Minibinder variants against a SUF system NifU family protein

The target was a bacterial SUF system NifU family protein, involved in Fe-S cluster assembly. Its binding site combined an N-terminal helix, a short cysteine-containing segment, and a later stretch bearing a phenylalanine and an arginine.

Target sequence: MSSNLDDMYREIILDHFRSPRGKKEVDRADISSDGQNPSCGDELSLQVEMDHDVLKDVHVSCRGCAISVASASMLAETIKGKSFEEVKALAETVKKMLKGEPTELPDDLGDIEALQGVRQFPVRIKCALLAWVTLVEGMKSYENGHAGHTTVSTEDGNGKTEK

Starting minibinder, 87 residues: SPPLSREEFEELFRLLVMFFEIELEVLAIQKGFTPEQVREFRRLFSVFVAREYERLRRLDLTEEELYREMRAGFRELQRAFLRKIGQ

Folding the sequences together gives this model.
Amino acid sequence: MSSNLDDMYREIILDHFRSPRGKKEVDRADISSDGQNPSCGDELSLQVEMDHDVLKDVHVSCRGCAISVASASMLAETIKGKSFEEVKALAETVKKMLKGEPTELPDDLGDIEALQGVRQFPVRIKCALLAWVTLVEGMKSYENGHAGHTTVSTEDGNGKTEK
Amino acid sequence: SPPLSREEFEELFRLLVMFFEIELEVLAIQKGFTPEQVREFRRLFSVFVAREYERLRRLDLTEEELYREMRAGFRELQRAFLRKIGQ
């Protein structure tokens, strides 16, 4: 495998760690979701502002290893401006990629492709997934919440929100 | 799990080196290493990688065993370097 590709992926991950995207707070949190990885203590909070069916703006706050931070940053920059349905499909593809399941990678993954090597390290897979699982849970709550819009935080020991 | 084939070992070792390079750079940022300190840490890391490659390639390791060996060695390198520079 080319060392140039590895160098590129390393620099992409480091860029997201040094300059995390999604730091600006949203004006209105239509989706609010918290996630935690009990195995390594990583924590993530995200808020999304919706405009009709578009994720207009996103804020993420991630405390964790470089992989968790980079994954959250990549999520923030990639989902902004996409429709709800596009983001659902994207999240499913990213989860399959990180778990090593066969899937075609769309051309618009962007920097997320740099995380492909994570699938070979079961310990690190959960670090990379945390942001995406947290987003999906928030989106599910949003879809179901017309009658009251419930924002759910998932903490260690609260397995109700994980399927 | 079964021991890694030669090809699997080479690929996994290369990916581990890439991820530990990321952790090295993150530590340097978080601790505010000087450029000289970063150069020395990278040099020590290169020596570590070469030594671990030769040692581990002979051992018929599983994926988990290889990860565990490299992680333990890298953590020791980090601790030793931080002691060396007074942090």

All structures and binding outcomes here came from computational prediction, and none was measured. At the start, binder helix 1 ran along the target helix from Asp6 to Arg18 and also met target Ile67, Phe121 and Arg124, while binder helix 3 touched Phe121. Each candidate was made from the best design so far, called the reference, and compared with it.

With Y67E, predicted affinity rose, and the candidate became the reference. The glutamate, in binder helix 3, rested against target Phe121 as the tyrosine had. Binder Phe19 gained contact with target Arg124, but binder Arg71 also came near that residue, bringing like charges together. These contacts did not clearly explain the gain.

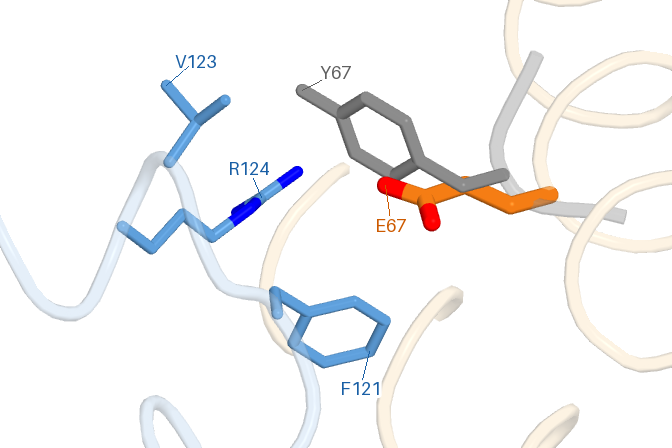
Y67E is shown with the old side chain in gray, the new one in orange, and target Phe121, Val123 and Arg124 in blue. Dashes in these pictures mark polar contacts in a single prediction; the description keeps to bonds found in a majority of the models.

The candidate carrying V26A and R71D was compared with the reference, and its predicted binding was judged far better. Both mutations were kept. In helix 3, Asp71 replaced the like-charge pairing with a salt bridge to target Arg124. In helix 1, the smaller Ala26 still touched target Phe17, now joined by binder Gln30. The charge reversal was a plausible cause, although neither mutation was tested alone.

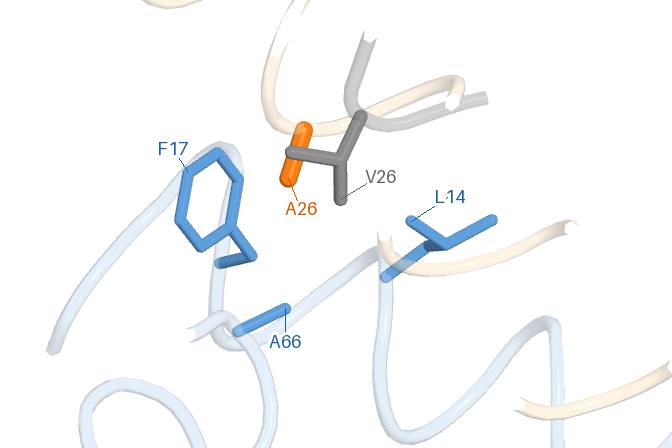
V26A is shown with target Leu14, Phe17 and Ala66.

It seemed from the prediction that E67D bound far less strongly than the reference, so Glu67 stayed. Both acids touched target Phe121 and Val123, hydrogen bonded to the Val123 backbone and formed a salt bridge with Arg124. Elsewhere, binder Gln30 lost target Phe17 and binder Phe20 gained Arg124. The contacts hardly explained so large a drop, though aspartate, one methylene shorter, may have reached the same partners with poorer geometry.

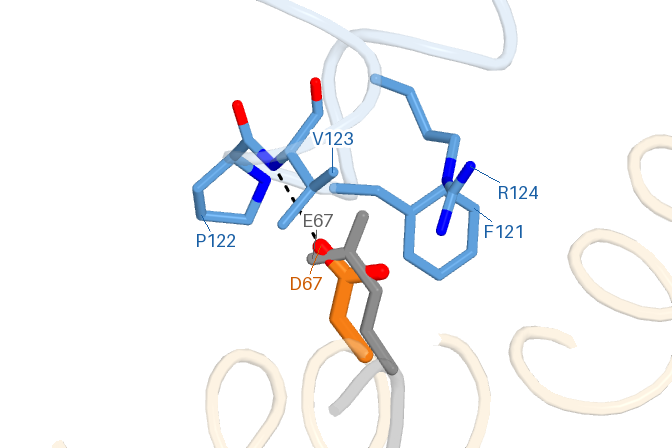
E67D is shown with target Phe121, Pro122, Val123 and Arg124.

When the binder carried L12A and E63A, its predicted affinity rose sharply, and both mutations entered the reference. Ala12 in helix 1 kept the leucine's contact with target Phe121 but gave up Gln120. In helix 3, Glu63 had only grazed target Gln120 and Pro122, whereas Ala63 sat against Gln120 and Phe121. Smaller side chains may have let this target loop settle against both helices, but the share of each mutation was unknown.

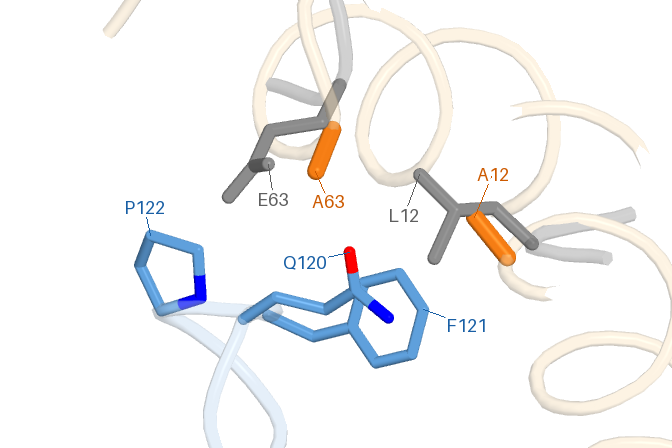
L12A and E63A are shown with target Gln120, Phe121 and Pro122.

Set against the reference, the candidate with I22F and E25Q was judged worse in predicted binding and was dropped. In helix 1, Phe22 kept the isoleucine's contacts with target Arg10, Ile13 and Leu14 and added Phe17 and Ile67. Gln25 moved from target Leu14 to Phe17 and made a hydrogen bond to Arg18 in place of a salt bridge. Crowding by the ring or the lost charge pair could have outweighed the added contacts.

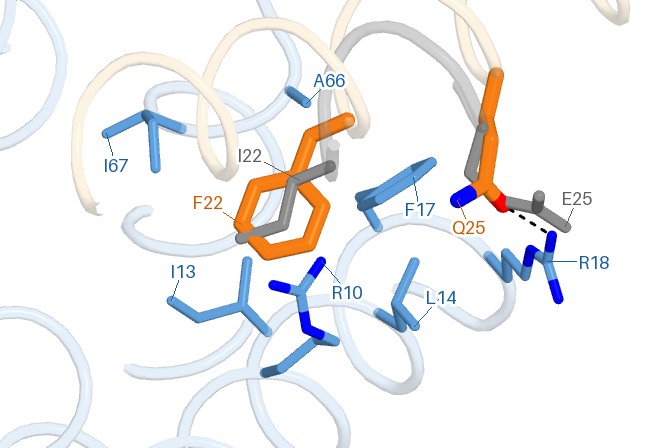
I22F and E25Q are shown with target Arg10, Ile13, Leu14, Phe17, Arg18 and Ile67.

The candidate with F19Q and E67D appeared in the model to bind less strongly than the reference and was not kept. Phe19 in helix 1 had nestled among target Ile67, Gly117, Val118, Phe121 and Arg124. Glutamine retained the Arg124 contact and hydrogen bonded to the Gly117 backbone, but left the hydrophobic side chains. Binder Asp67 lacked the hydrogen bond that Glu67 now made to the Arg124 backbone. Either loss could have contributed.

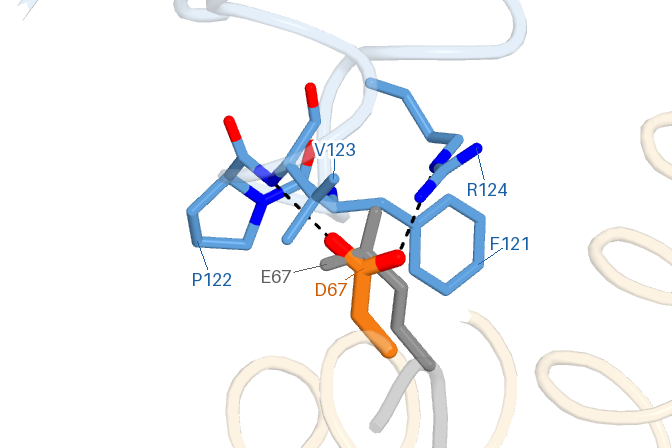
E67D is shown beside target residues Phe121 through Arg124.

With L15F and E67R, computed affinity fell steeply, and the reference stood. Phe15 in helix 1 touched target Gly117 and Phe121, as leucine had. Binder Arg67 lost the glutamate's backbone hydrogen bonds and its salt bridge to target Arg124, while binder Phe19 lost Phe121 and Arg124. A positive charge facing Arg124 was a likely problem, though the larger ring at position 15 could also have played a part.

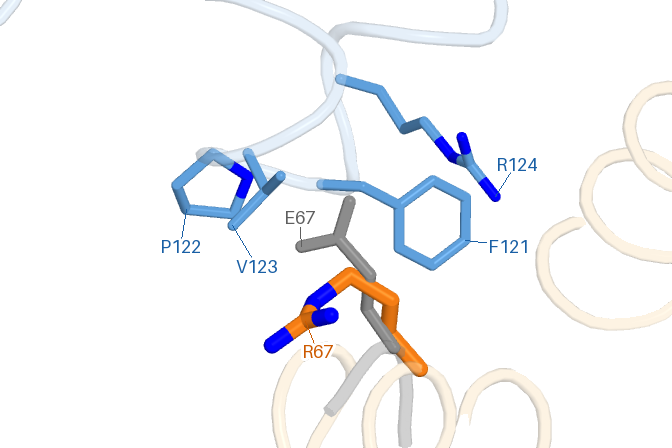
E67R is shown with target Phe121, Pro122, Val123 and Arg124.

L15K was assessed against the reference, and its predicted binding was judged about equivalent, so Leu15 was retained. Lysine gave up target Gly117, kept Phe121 and formed a salt bridge with target Asp6. Its long carbon chain may have replaced part of the leucine's packing, with the charge pair making up the rest.

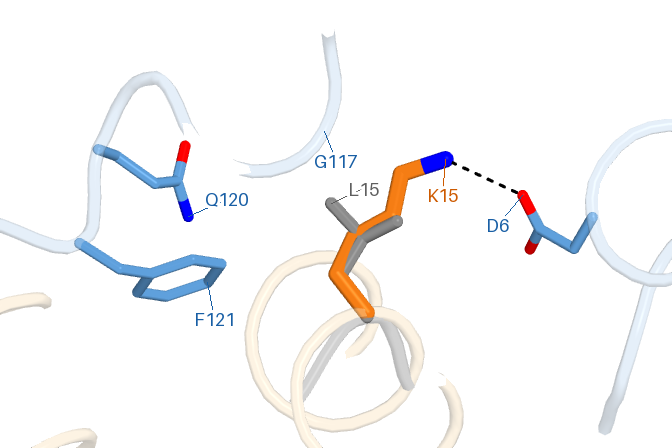
L15K is shown with target Asp6, Gly117, Gln120 and Phe121.

The prediction suggested that the candidate with E21Q and A63S bound about as strongly as the reference, and neither mutation was adopted. In helix 1, Gln21 exchanged a salt bridge with target Arg10 for a hydrogen bond and packing. Binder Ser63 kept the alanine's contacts and added a hydrogen bond to the backbone of target Gln120. Binder Glu25 lost its salt bridge to target Arg18. These polar changes may have been minor or may have offset one another.

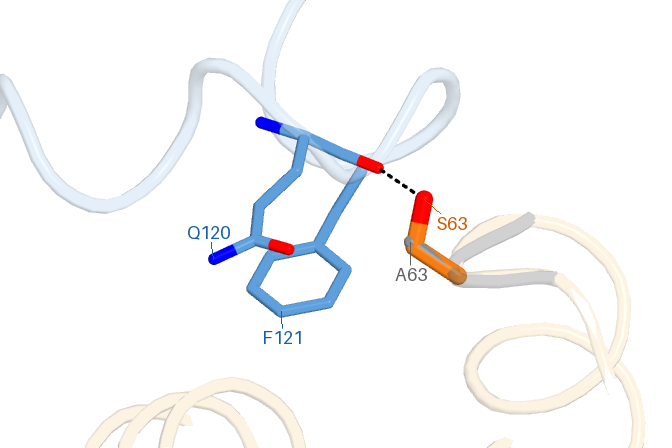
A63S is shown with target Gln120 and Phe121.

When the binder carried F19R and D71L, its predicted affinity dropped a long way, and the candidate was discarded. The model could not place it reliably, so no new contacts could be read. The mutations put a charge where binder Phe19 had met a largely hydrophobic patch and removed the acid at position 71 that paired with target Arg124. Either could have disrupted the interface.

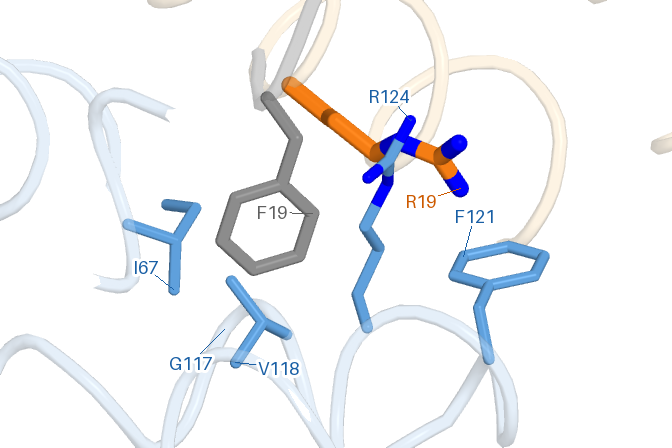
F19R is shown with target Ile67, Gly117, Val118, Phe121 and Arg124.

The helix 1 pair L16Y and M18W was weighed against the reference, judged far worse in predicted binding, and set aside. Tyr16 kept target Phe121 but lost Arg124. Met18 had touched target Asp6 and Arg10, whereas Trp18 met Asp6, Tyr9, Ile13 and Gly117 and hydrogen bonded to the Asp6 backbone. Meanwhile binder Phe19 lost Phe121 and binder Glu67 lost its salt bridge, suggesting that the added bulk disturbed more valuable interactions.

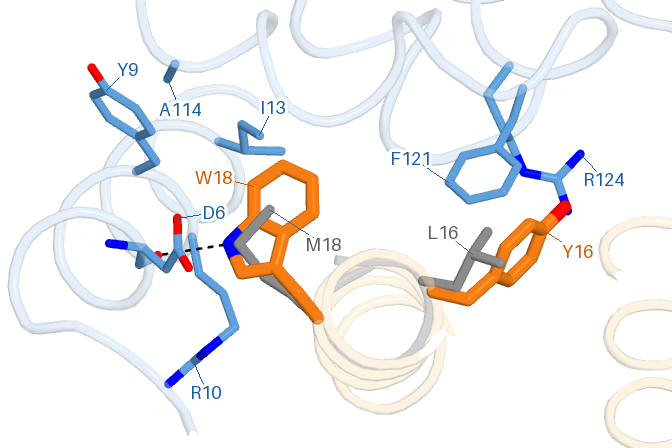
M18W and L16Y are shown with target Asp6, Tyr9, Arg10, Ile13, Phe121 and Arg124.

It seemed from the model that the candidate with A12L and I22D bound much less strongly than the reference, which was retained. No trustworthy arrangement of the complex emerged. Binder position 12 regained its earlier leucine, and an acid replaced the isoleucine that had lain against target Arg10, Ile13 and Leu14. Burying a charge beside the two hydrophobic residues would probably be costly, but the effects of the mutations were not separated.

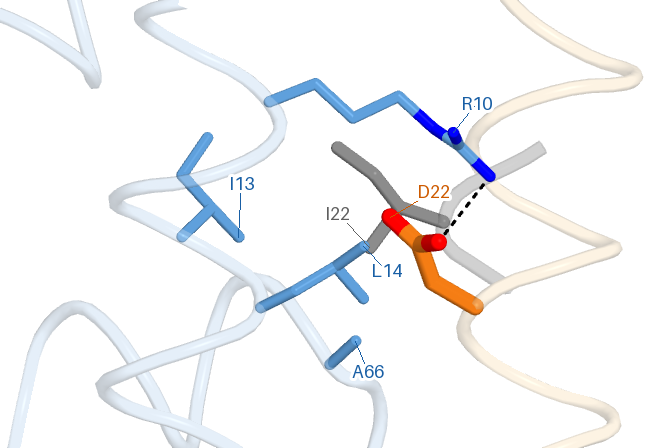
I22D is shown with target Arg10, Ile13, Leu14 and Ala66.

With M18F, predicted affinity held roughly steady, and Met18 stayed. Phenylalanine preserved the contacts with target Asp6 and Arg10 and added Tyr9 and Ile13, while binder Glu25 lost its salt bridge to target Arg18. The position apparently had room for this ring without any net benefit from it.

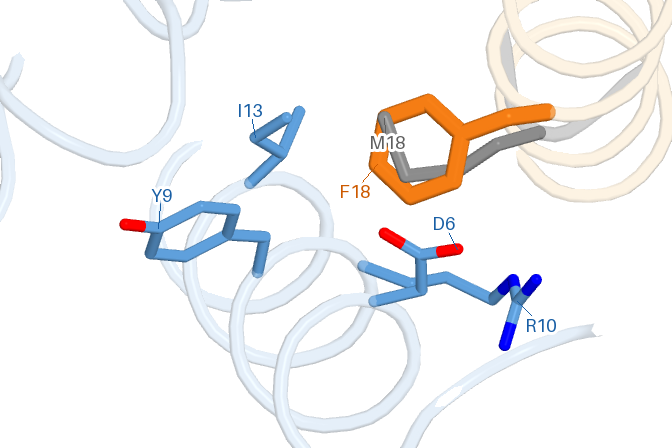
M18F is shown with target Asp6, Tyr9, Arg10 and Ile13.

Compared with the reference, the candidate with E23Y and E25W was judged about equal in predicted binding and was not carried forward. In helix 1, Tyr23 still touched target Cys65 and Ala66, added Ile67 and Arg124, and hydrogen bonded to Arg124 instead of the Ala66 backbone. Binder Trp25 stayed on target Leu14 but gave up the salt bridge to Arg18. New packing may have balanced the lost polar interactions.

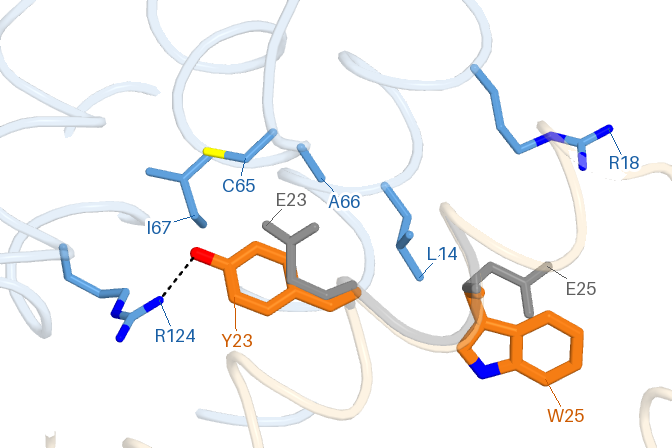
E23Y and E25W are shown with target Leu14, Arg18, Cys65, Ala66, Ile67 and Arg124.

A12S appeared in the prediction to bind about as strongly as the reference, so Ala12 remained. Serine kept the contact with target Phe121 and added a hydrogen bond to target Gln120. Such a bond competes with water, which could explain why it brought no clear advantage.

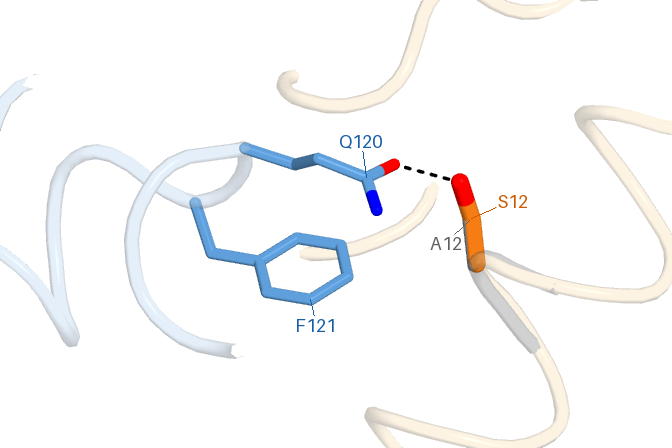
A12S is shown with target Gln120 and Phe121.

When the binder carried F19K, its computed affinity fell sharply, and the mutation was rejected. The model found no dependable placement for the candidate. As a lone mutation, it isolated the importance of binder Phe19. A flexible, charged chain was presumably a poor substitute for the ring against target Ile67, Val118 and Phe121, consistent with the losses in candidates carrying glutamine or arginine there.

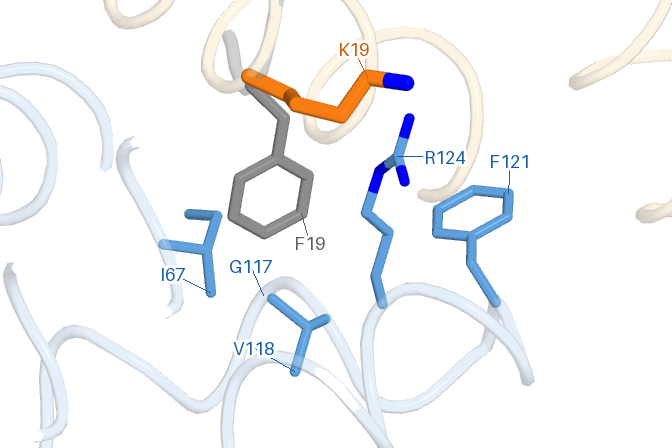
F19K is shown with target Ile67, Gly117, Val118, Phe121 and Arg124.

The best design overall was the fourth candidate, which carried L12A, V26A, E63A, Y67E and R71D. It was predicted to bind far better than the start, and its interface was modelled with confidence.

Final sequence: SPPLSREEFEEAFRLLVMFFEIELEALAIQKGFTPEQVREFRRLFSVFVAREYERLRRLDLTAEELEREMDAGFRELQRAFLRKIGQ

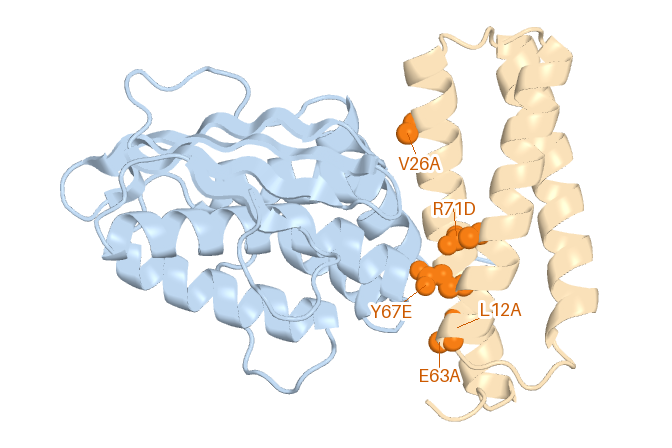
The final complex is shown with the target in pale blue, the binder in pale orange, and side chains that differ from the start as orange spheres.

Against this target, the predictions favored a hydrophobic center on binder helix 1, with Phe19 against target Ile67, Val118 and Phe121, Ile22 against target Ile13 and Leu14, and Leu16 beside Phe121 and Arg124. On helix 3 they favored acids facing target Arg124: aspartate at 71, and at 67 a glutamate that also reached the backbone of target Val123 and Arg124. Small side chains at binder positions 12 and 63 suited the target's Gln120 and Phe121 loop, and alanine at 26 sufficed against target Phe17.

Binder positions 15, 18, 21, 23 and 25 each accepted some substitution without predicted gain. The clearest things to avoid were replacing Phe19 with a polar or charged residue and shortening Glu67. On the weaker evidence of paired mutations, the predictions also disfavored arginine at 67, leucine at 71, aspartate or phenylalanine at 22, and large aromatics at 16 and 18 together.